# Editing a minibinder against a WhiB family transcriptional regulator

The binder covers a surface that centres on one helix of its target, a WhiB family transcriptional regulator from Mycobacteriaceae. This surface mixes hydrophobic and charged side chains and extends to the following loop and both ends of the chain. The binder has 76 residues in three helices. All structures here are computed, and the effects on binding, however reasonable they look, are predicted rather than measured.

Target sequence: MKTLPKNWRDDAVCFYLPEEGKEHFTSEDGWGKARAHCKKCPVIEECLLDAVRSEIPGEERYGTRGGLSANARTQKFG

Starting binder sequence: MSAEEEIIKLAEKIVRKNPEKAPRLAAEVEEEIREVERRIREAAAAGASPERLERLRRKLRLLKRLLEVLRRMMPS

Backbone model:
Amino acid sequence: MKTLPKNWRDDAVCFYLPEEGKEHFTSEDGWGKARAHCKKCPVIEECLLDAVRSEIPGEERYGTRGGLSANARTQKFG
Amino acid sequence: MSAEEEIIKLAEKIVRKNPEKAPRLAAEVEEEIREVERRIREAAAAGASPERLERLRRKLRLLKRLLEVLRRMMPS
Repeated sequence: MKTLPKNWRDDAVCFYLPEEGKEHFTSEDGWGKARAHCKKCPVIEECLLDAVRSEIPGEERYGTRGGLSANARTQKFG
Repeated sequence: MSAEEEIIKLAEKIVRKNPEKAPRLAAEVEEEIREVERRIREAAAAGASPERLERLRRKLRLLKRLLEVLRRMMPS
């Protein structure tokens, strides 16, 4: 059953945060605190790629993913 | 530099650092391609705007290019 490599999500810091910490990732005012957690995350790049490849440019984005707020991802990736 | 090029470069960076991550990433992109193809069909059937359809089609082109890049970085 272990034919695929480890899922990067198992190492994502935000997944293991208590509810208060997770809340910063979905609130507009929380992106700074969420980013601080992302800076410590060993899979920050994998997380960002997941977000930007799954999001549709020109449509609304949500939350802080991969160390970038929704506005920042829109600015950088359209 | 285009948003597409930024996304491709990010994927290349991840795989260069950790080549063992490419197979799962490619499998996820393959699944995502199938999902977007379905969404395009459903949106067209629902009468989605030309702008919405073009955004989805542009995303599909990106995902297909990303898959090509990932496959070239994987051993056969």

Each candidate is made from, and compared with, the working design, meaning the best design up to that point.

## Candidate 1: L10W

Binder L10, in helix 1, rests against target E45, L48 and L49. With tryptophan there, the candidate ranks lower. W10 keeps those neighbours and hydrogen-bonds to the E45 backbone, but binder K13 loses its close fit against E45. The ring may be too bulky for this site.

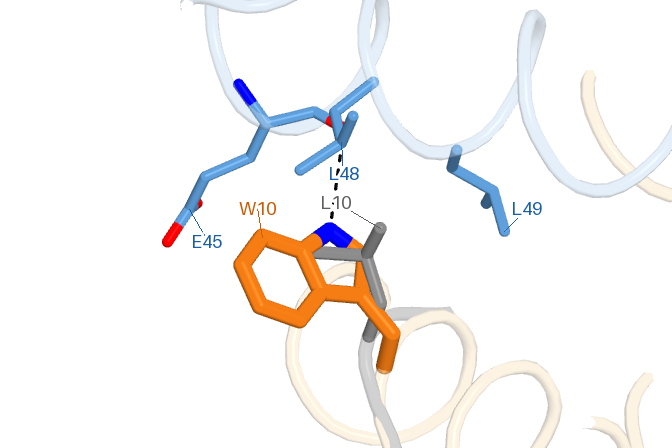
L10W beside target E45, L48 and L49, with the old side chain gray, the new one orange and target residues blue. These views use one predicted model apiece and draw its polar contacts as dashes; the text goes by what most predictions agree on, which may be fewer bonds.

## Candidate 2: R39Q

Binder R39, in helix 2, only grazes target I56. The edit is predicted to be harmless. Q39 has no lasting target contact, and binder R24 and E32 lose their hold on target L4 and S54, respectively. The arginine probably contributes little.

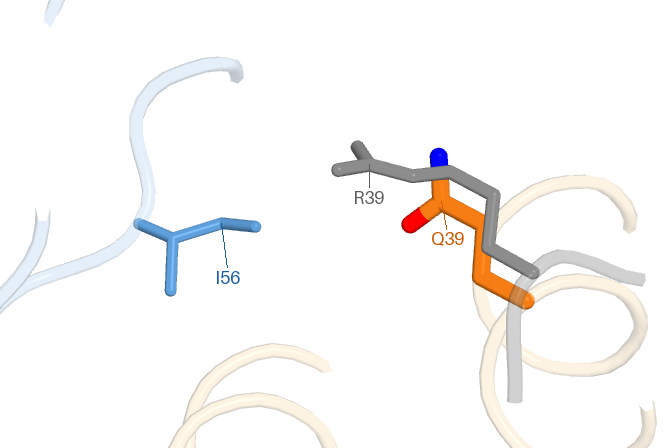
R39Q near target I56.

## Candidate 3: L10N and E28Y

Binder L10 lies on target E45, L48 and L49, while E28, in helix 2, forms salt bridges with target R9 and R53. The pair ranks far lower, and the binder cannot be placed reliably. Losing either the hydrophobic contact or the charge pairing could be responsible.

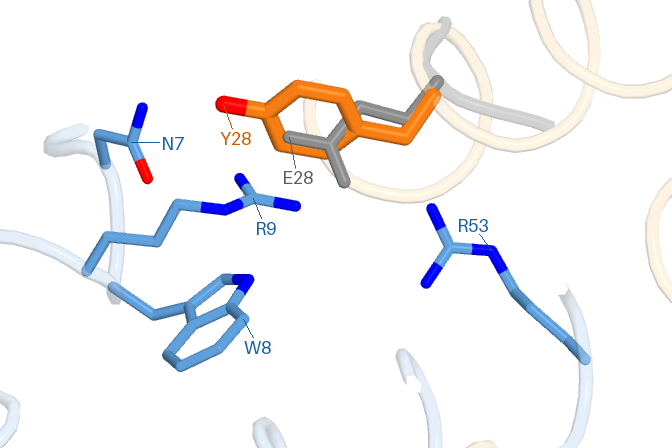
E28Y laid onto the earlier design's pose, with target N7, W8, R9 and R53.

## Candidate 4: A11D and R52N

Binder A11, in helix 1, touches target L49, and R52, in helix 3, pairs with target E59. The ranking hardly moves. D11 still meets L49, N52 loses the salt bridge, and binder V29 and L63 gain contact with target R53. The bridge to E59 appears dispensable, though other shifts may mask a cost.

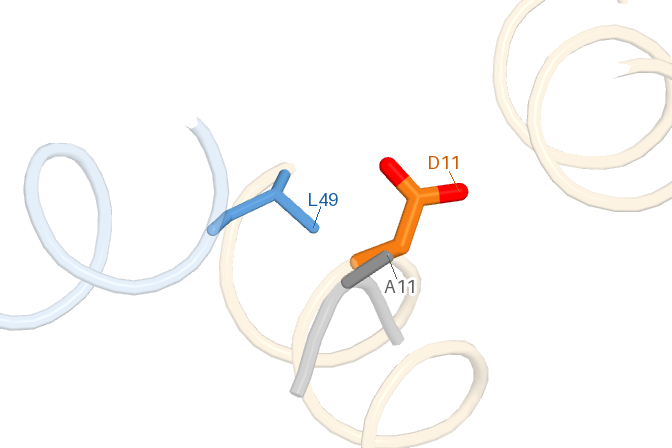
A11D beside target L49.

## Candidate 5: E6R and P23V

Binder E6, in helix 1, forms a salt bridge with target K76 and touches F77. Binder P23, in helix 2, sits against target P5. Together the edits are predicted to strengthen binding, and both enter the working design.

R6 lies along K76 and F77 and hydrogen-bonds to the K76 backbone, while V23 keeps the P5 contact. Arginine's reach may outweigh the lost charge pair, or valine may favor the helix more than proline does. Neither effect is isolated.

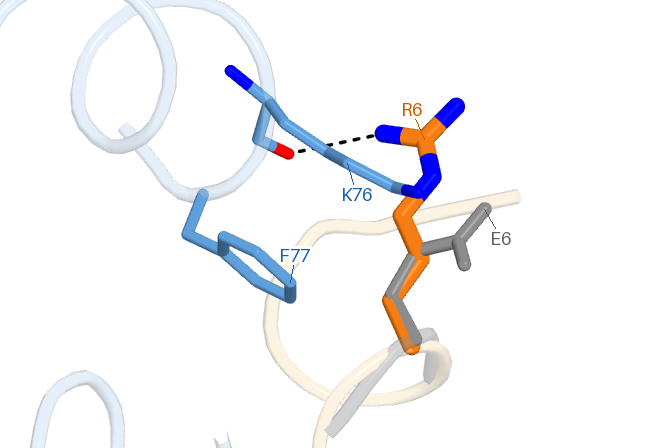
E6R beside target K76 and F77.

## Candidate 6: A27L and K59W

Binder A27, in helix 2, has no regular target partner. Binder K59, in helix 3, touches target R53 and I56 and hydrogen-bonds to the backbone of V52, R53 and E55. This candidate is superior by the score, so both edits are carried forward.

L27 reaches target L4. W59 covers R53, I56 and P57, keeping the backbone bond to R53. Both edits plausibly help by burying more nonpolar surface.

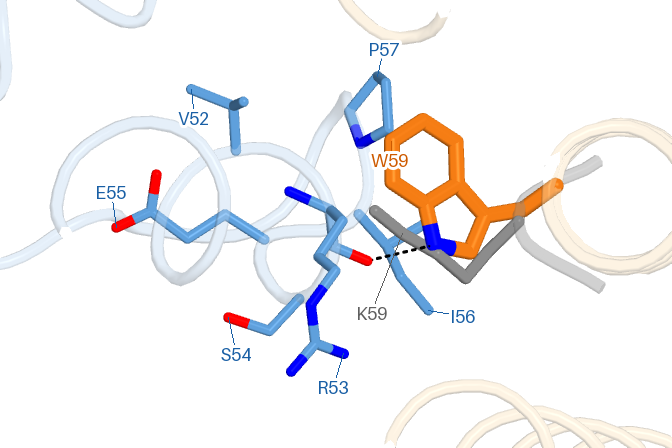
K59W against the target stretch from V52 to P57.

## Candidate 7: E32N

Binder E32, in helix 2, forms a salt bridge with target R53 and touches S54. Asparagine leaves the rank about the same. N32 hydrogen-bonds to R53, suggesting that a negative charge is unnecessary here.

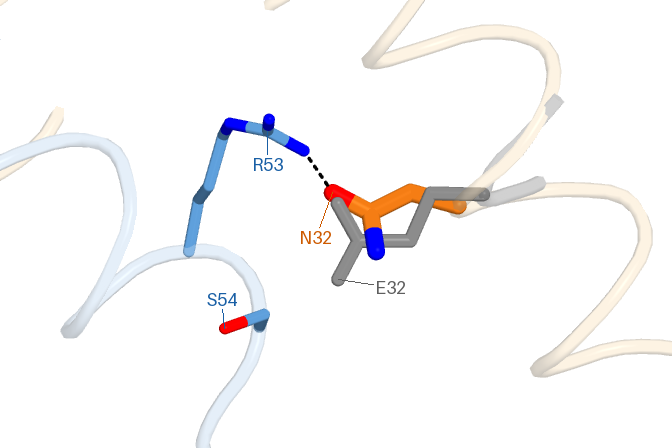
E32N beside target R53 and S54.

## Candidate 8: I14V and E20D

Binder I14, in helix 1, contacts target E45, E46 and L49, and E20, in helix 2, touches target P5. Shortening both is predicted to be harmless. V14 and D20 retain the same partners, which probably explains the tolerance.

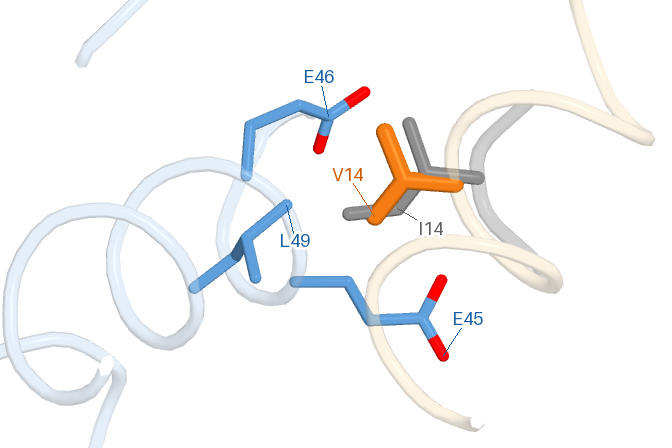
I14V beside target E45, E46 and L49.

## Candidate 9: E32W

The edit replaces the binder glutamate that pairs with target R53 and touches S54. It is predicted to be helpful and joins the working design.

W32 hydrogen-bonds to the R53 backbone and spreads over S54 and I56. Binder W59 loses its own bond to that backbone, and binder L66 loses contact with R53. Since asparagine brings no gain, the benefit likely comes from the large ring covering the start of the target loop.

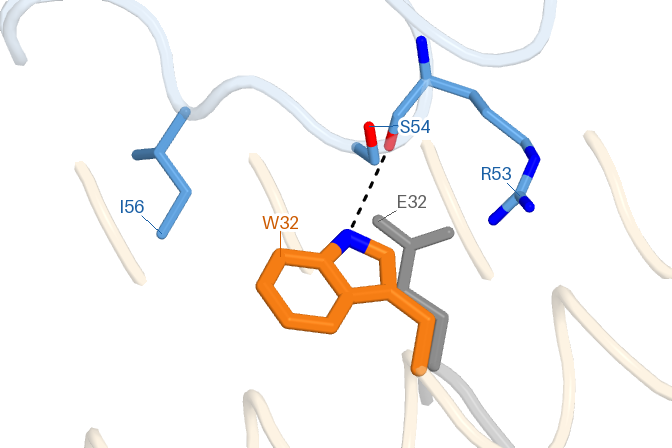
E32W beside target R53, S54 and I56.

## Candidate 10: E28F and W59K

Binder E28 bridges target R9 and R53, close to the like-charged D50, and binder W59 covers target R53, I56 and P57. The result is far inferior by the score. F28 lies against target N7, W8 and E46, K59 only brushes its neighbours, and binder contacts with target L4 and P5 are lost. Both the missing salt bridges and the missing tryptophan may contribute.

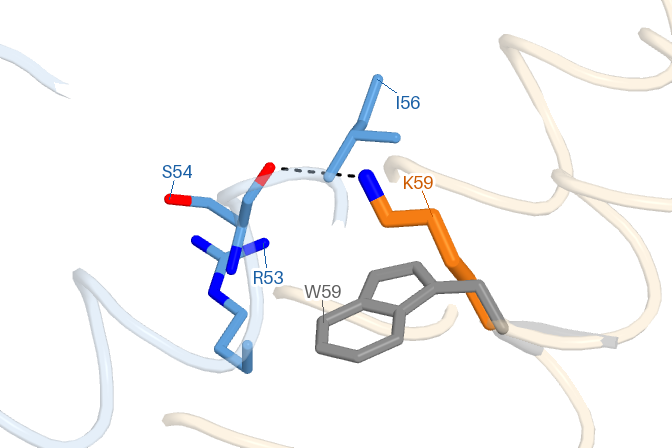
W59K with target R53, S54 and I56, the old binder laid onto the new pose.

## Candidate 11: E20K

Binder E20 touches target P5. Reversing its charge leaves predicted binding essentially unchanged. K20 also touches P5, so this contact seems indifferent to charge.

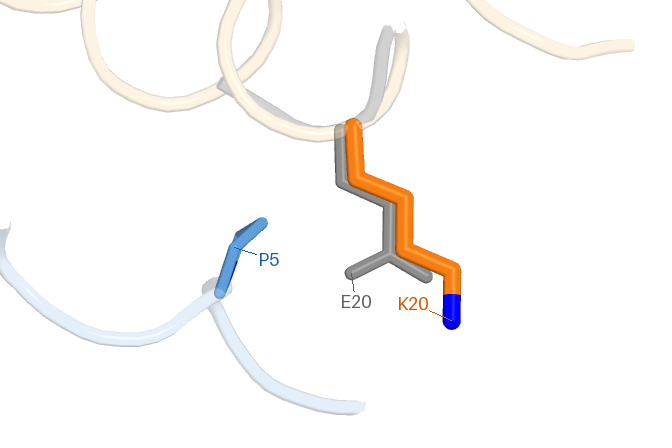
E20K beside target P5.

## Candidate 12: W32H and R55I

Binder W32 bonds to the target R53 backbone and covers S54 and I56, while R55, in helix 3, skims target P57 and G58. The candidate ranks lower. H32 hydrogen-bonds to R53 and touches S54 but misses I56, and I55 makes only faint contact. The smaller ring is a likely cause, although the edits are not separated.

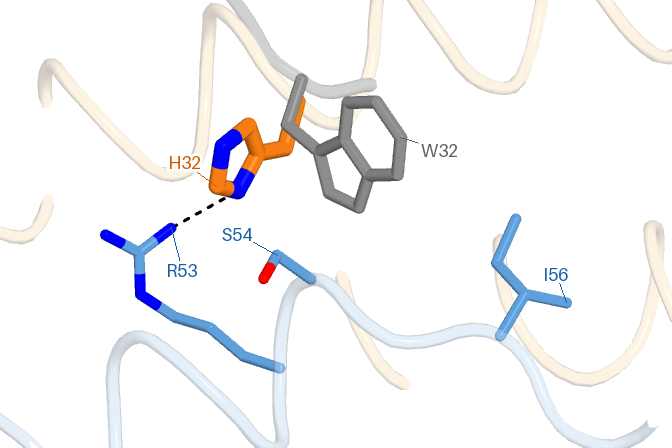
W32H beside target R53, S54 and I56.

## Candidate 13: W59I

Binder W59 lies across target R53, I56 and P57. Isoleucine is predicted to weaken binding greatly, and no dependable bound arrangement emerges. This single edit suggests that hydrophobicity alone is insufficient and that the site favors tryptophan's broad, flat surface.

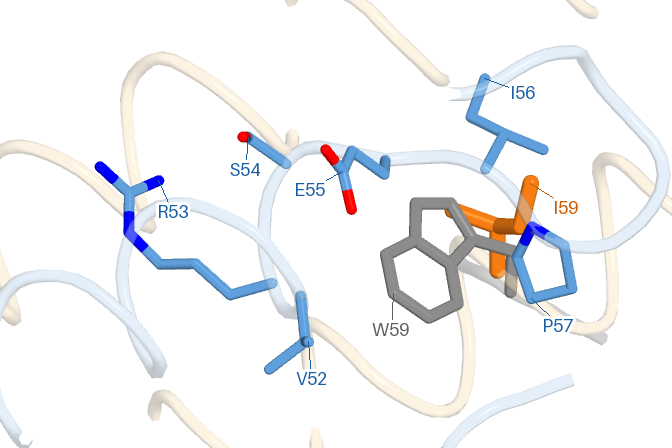
W59I laid onto the earlier design's pose, with target V52 through P57.

## Candidate 14: V29T and W32E

Binder V29, in helix 2, is in marginal contact with target R53, and binder W32 spans R53, S54 and I56. These edits are predicted to be harmful. T29 gains a hydrogen bond to R53, but E32 touches only S54, and binder L56 loses contact with target I56. The decline fits the earlier gain from tryptophan, though T29 may share responsibility.

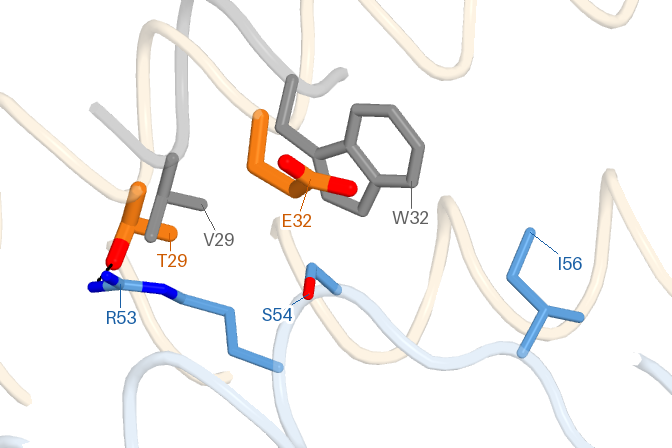
W32E and V29T beside target R53, S54 and I56.

## Candidate 15: K17R

Binder K17, in the loop after helix 1, forms a salt bridge with target E45. The arginine version ranks about level. R17 keeps the bridge, so either basic side chain appears to serve.

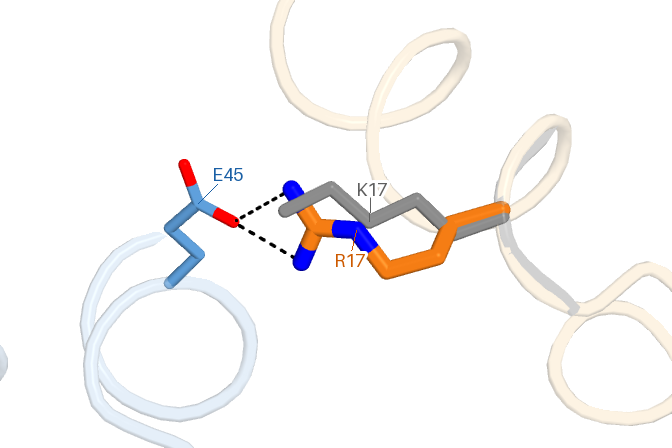
K17R beside target E45.

## Candidate 16: E20S and E28Q

Binder E20 touches target P5, and binder E28 pairs with target R9 and R53. A large drop in rank follows. S20 loses P5, Q28 scarcely reaches R53, and binder V23 and R24 also lose contacts with P5.

Glutamine resembles glutamate in size but lacks its charge, so the lost salt bridges are the leading explanation. Position 20 tolerates aspartate and lysine, but a cost from serine cannot be excluded.

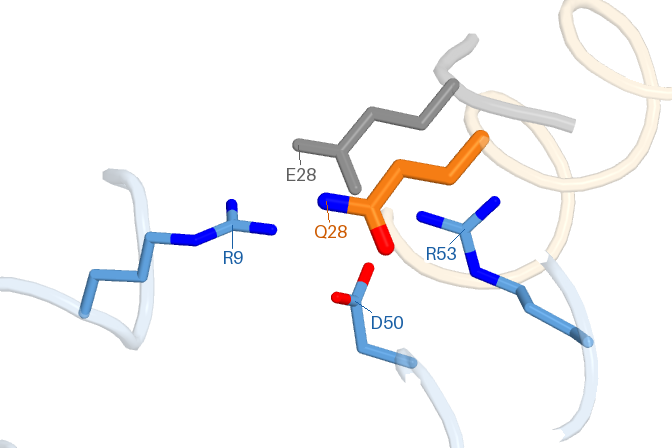
E28Q near target R9, D50 and R53.

## Candidate 17: R6K and K13H

Binder R6 lies along target K76 and F77, bonding to the K76 backbone. Binder K13, in helix 1, leans on target E45 and forms a salt bridge with it. The combination is predicted to weaken binding. K6 keeps the backbone bond and F77 but no longer nestles against K76, and H13 offers E45 only a hydrogen bond. Either loss could explain the result.

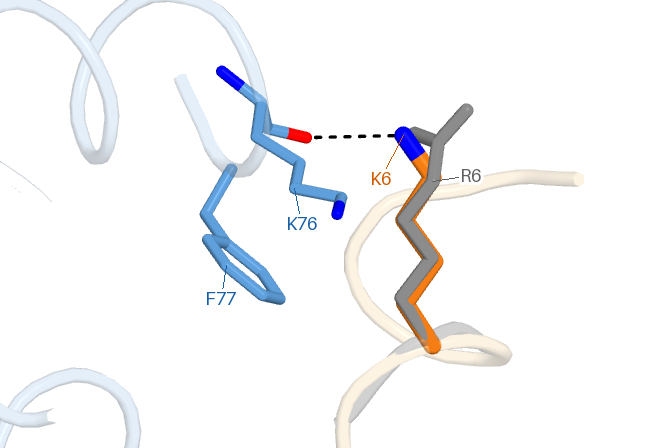
R6K beside target K76 and F77.

## Candidate 18: I14A and R55N

Binder I14 contacts target E45, E46 and L49, whereas binder R55 lightly touches target P57 and G58. The candidate ranks far lower, and the binder shifts position.

A14 no longer reaches L49. N55 meets target G58 and hydrogen-bonds to E59, but binder K17 loses its bridge to E45 and binder L25 leaves L49. Given that valine is tolerated, alanine may be too small to support this patch, although N55 could also drive the shift.

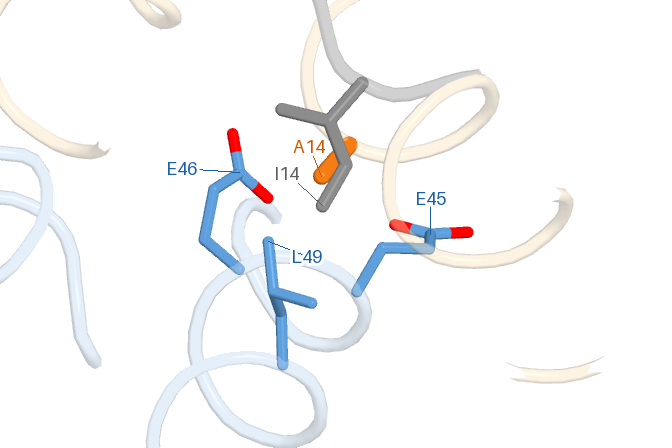
I14A beside target E45, E46 and L49.

## The final design

Candidate 9 is the best overall, carrying E6R, P23V, A27L, E32W and K59W. It ranks far higher than the starting design, and its interface is predicted with confidence.

Final binder sequence: MSAEERIIKLAEKIVRKNPEKAVRLALEVEEWIREVERRIREAAAAGASPERLERLRRWLRLLKRLLEVLRRMMPS

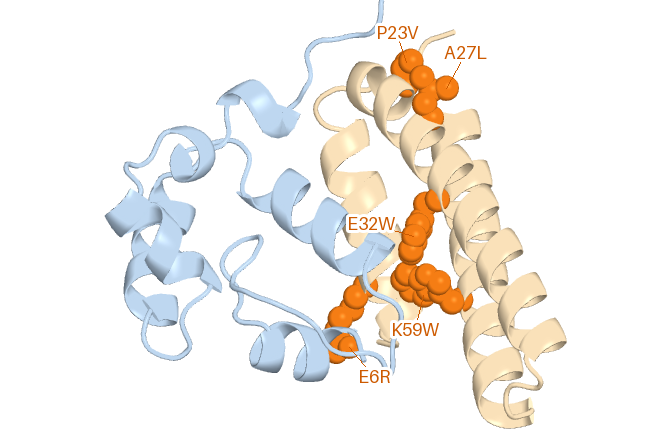
The final complex, with the target pale blue, the binder pale orange and side chains that differ from the start as orange spheres.

## What this target wants from a binder

The predictions favor large aromatic side chains over target R53 to P57. Tryptophans at binder positions 32 and 59 both cover I56, and each has support from a single edit. They also favor glutamate at binder position 28, pairing with target R9 and R53. Every candidate lacking it ranks far lower, though each carries a second edit.

Around target L49, medium aliphatic side chains fare best: leucine at binder position 10 and isoleucine or valine at 14. Basic residues at binder positions 13 and 17 complement target E45. Near the target's ends, the favored design places binder R6 against K76 and F77, and binder V23 and L27 against P5 and L4, though none is tested alone.

Binder positions 20, 39 and 52 appear more forgiving. The predictions argue against enlarging L10 to tryptophan, shrinking either tryptophan, and probably against neutralizing E28 or cutting I14 to alanine. New hydrogen bonds do not appear to compensate for lost nonpolar coverage.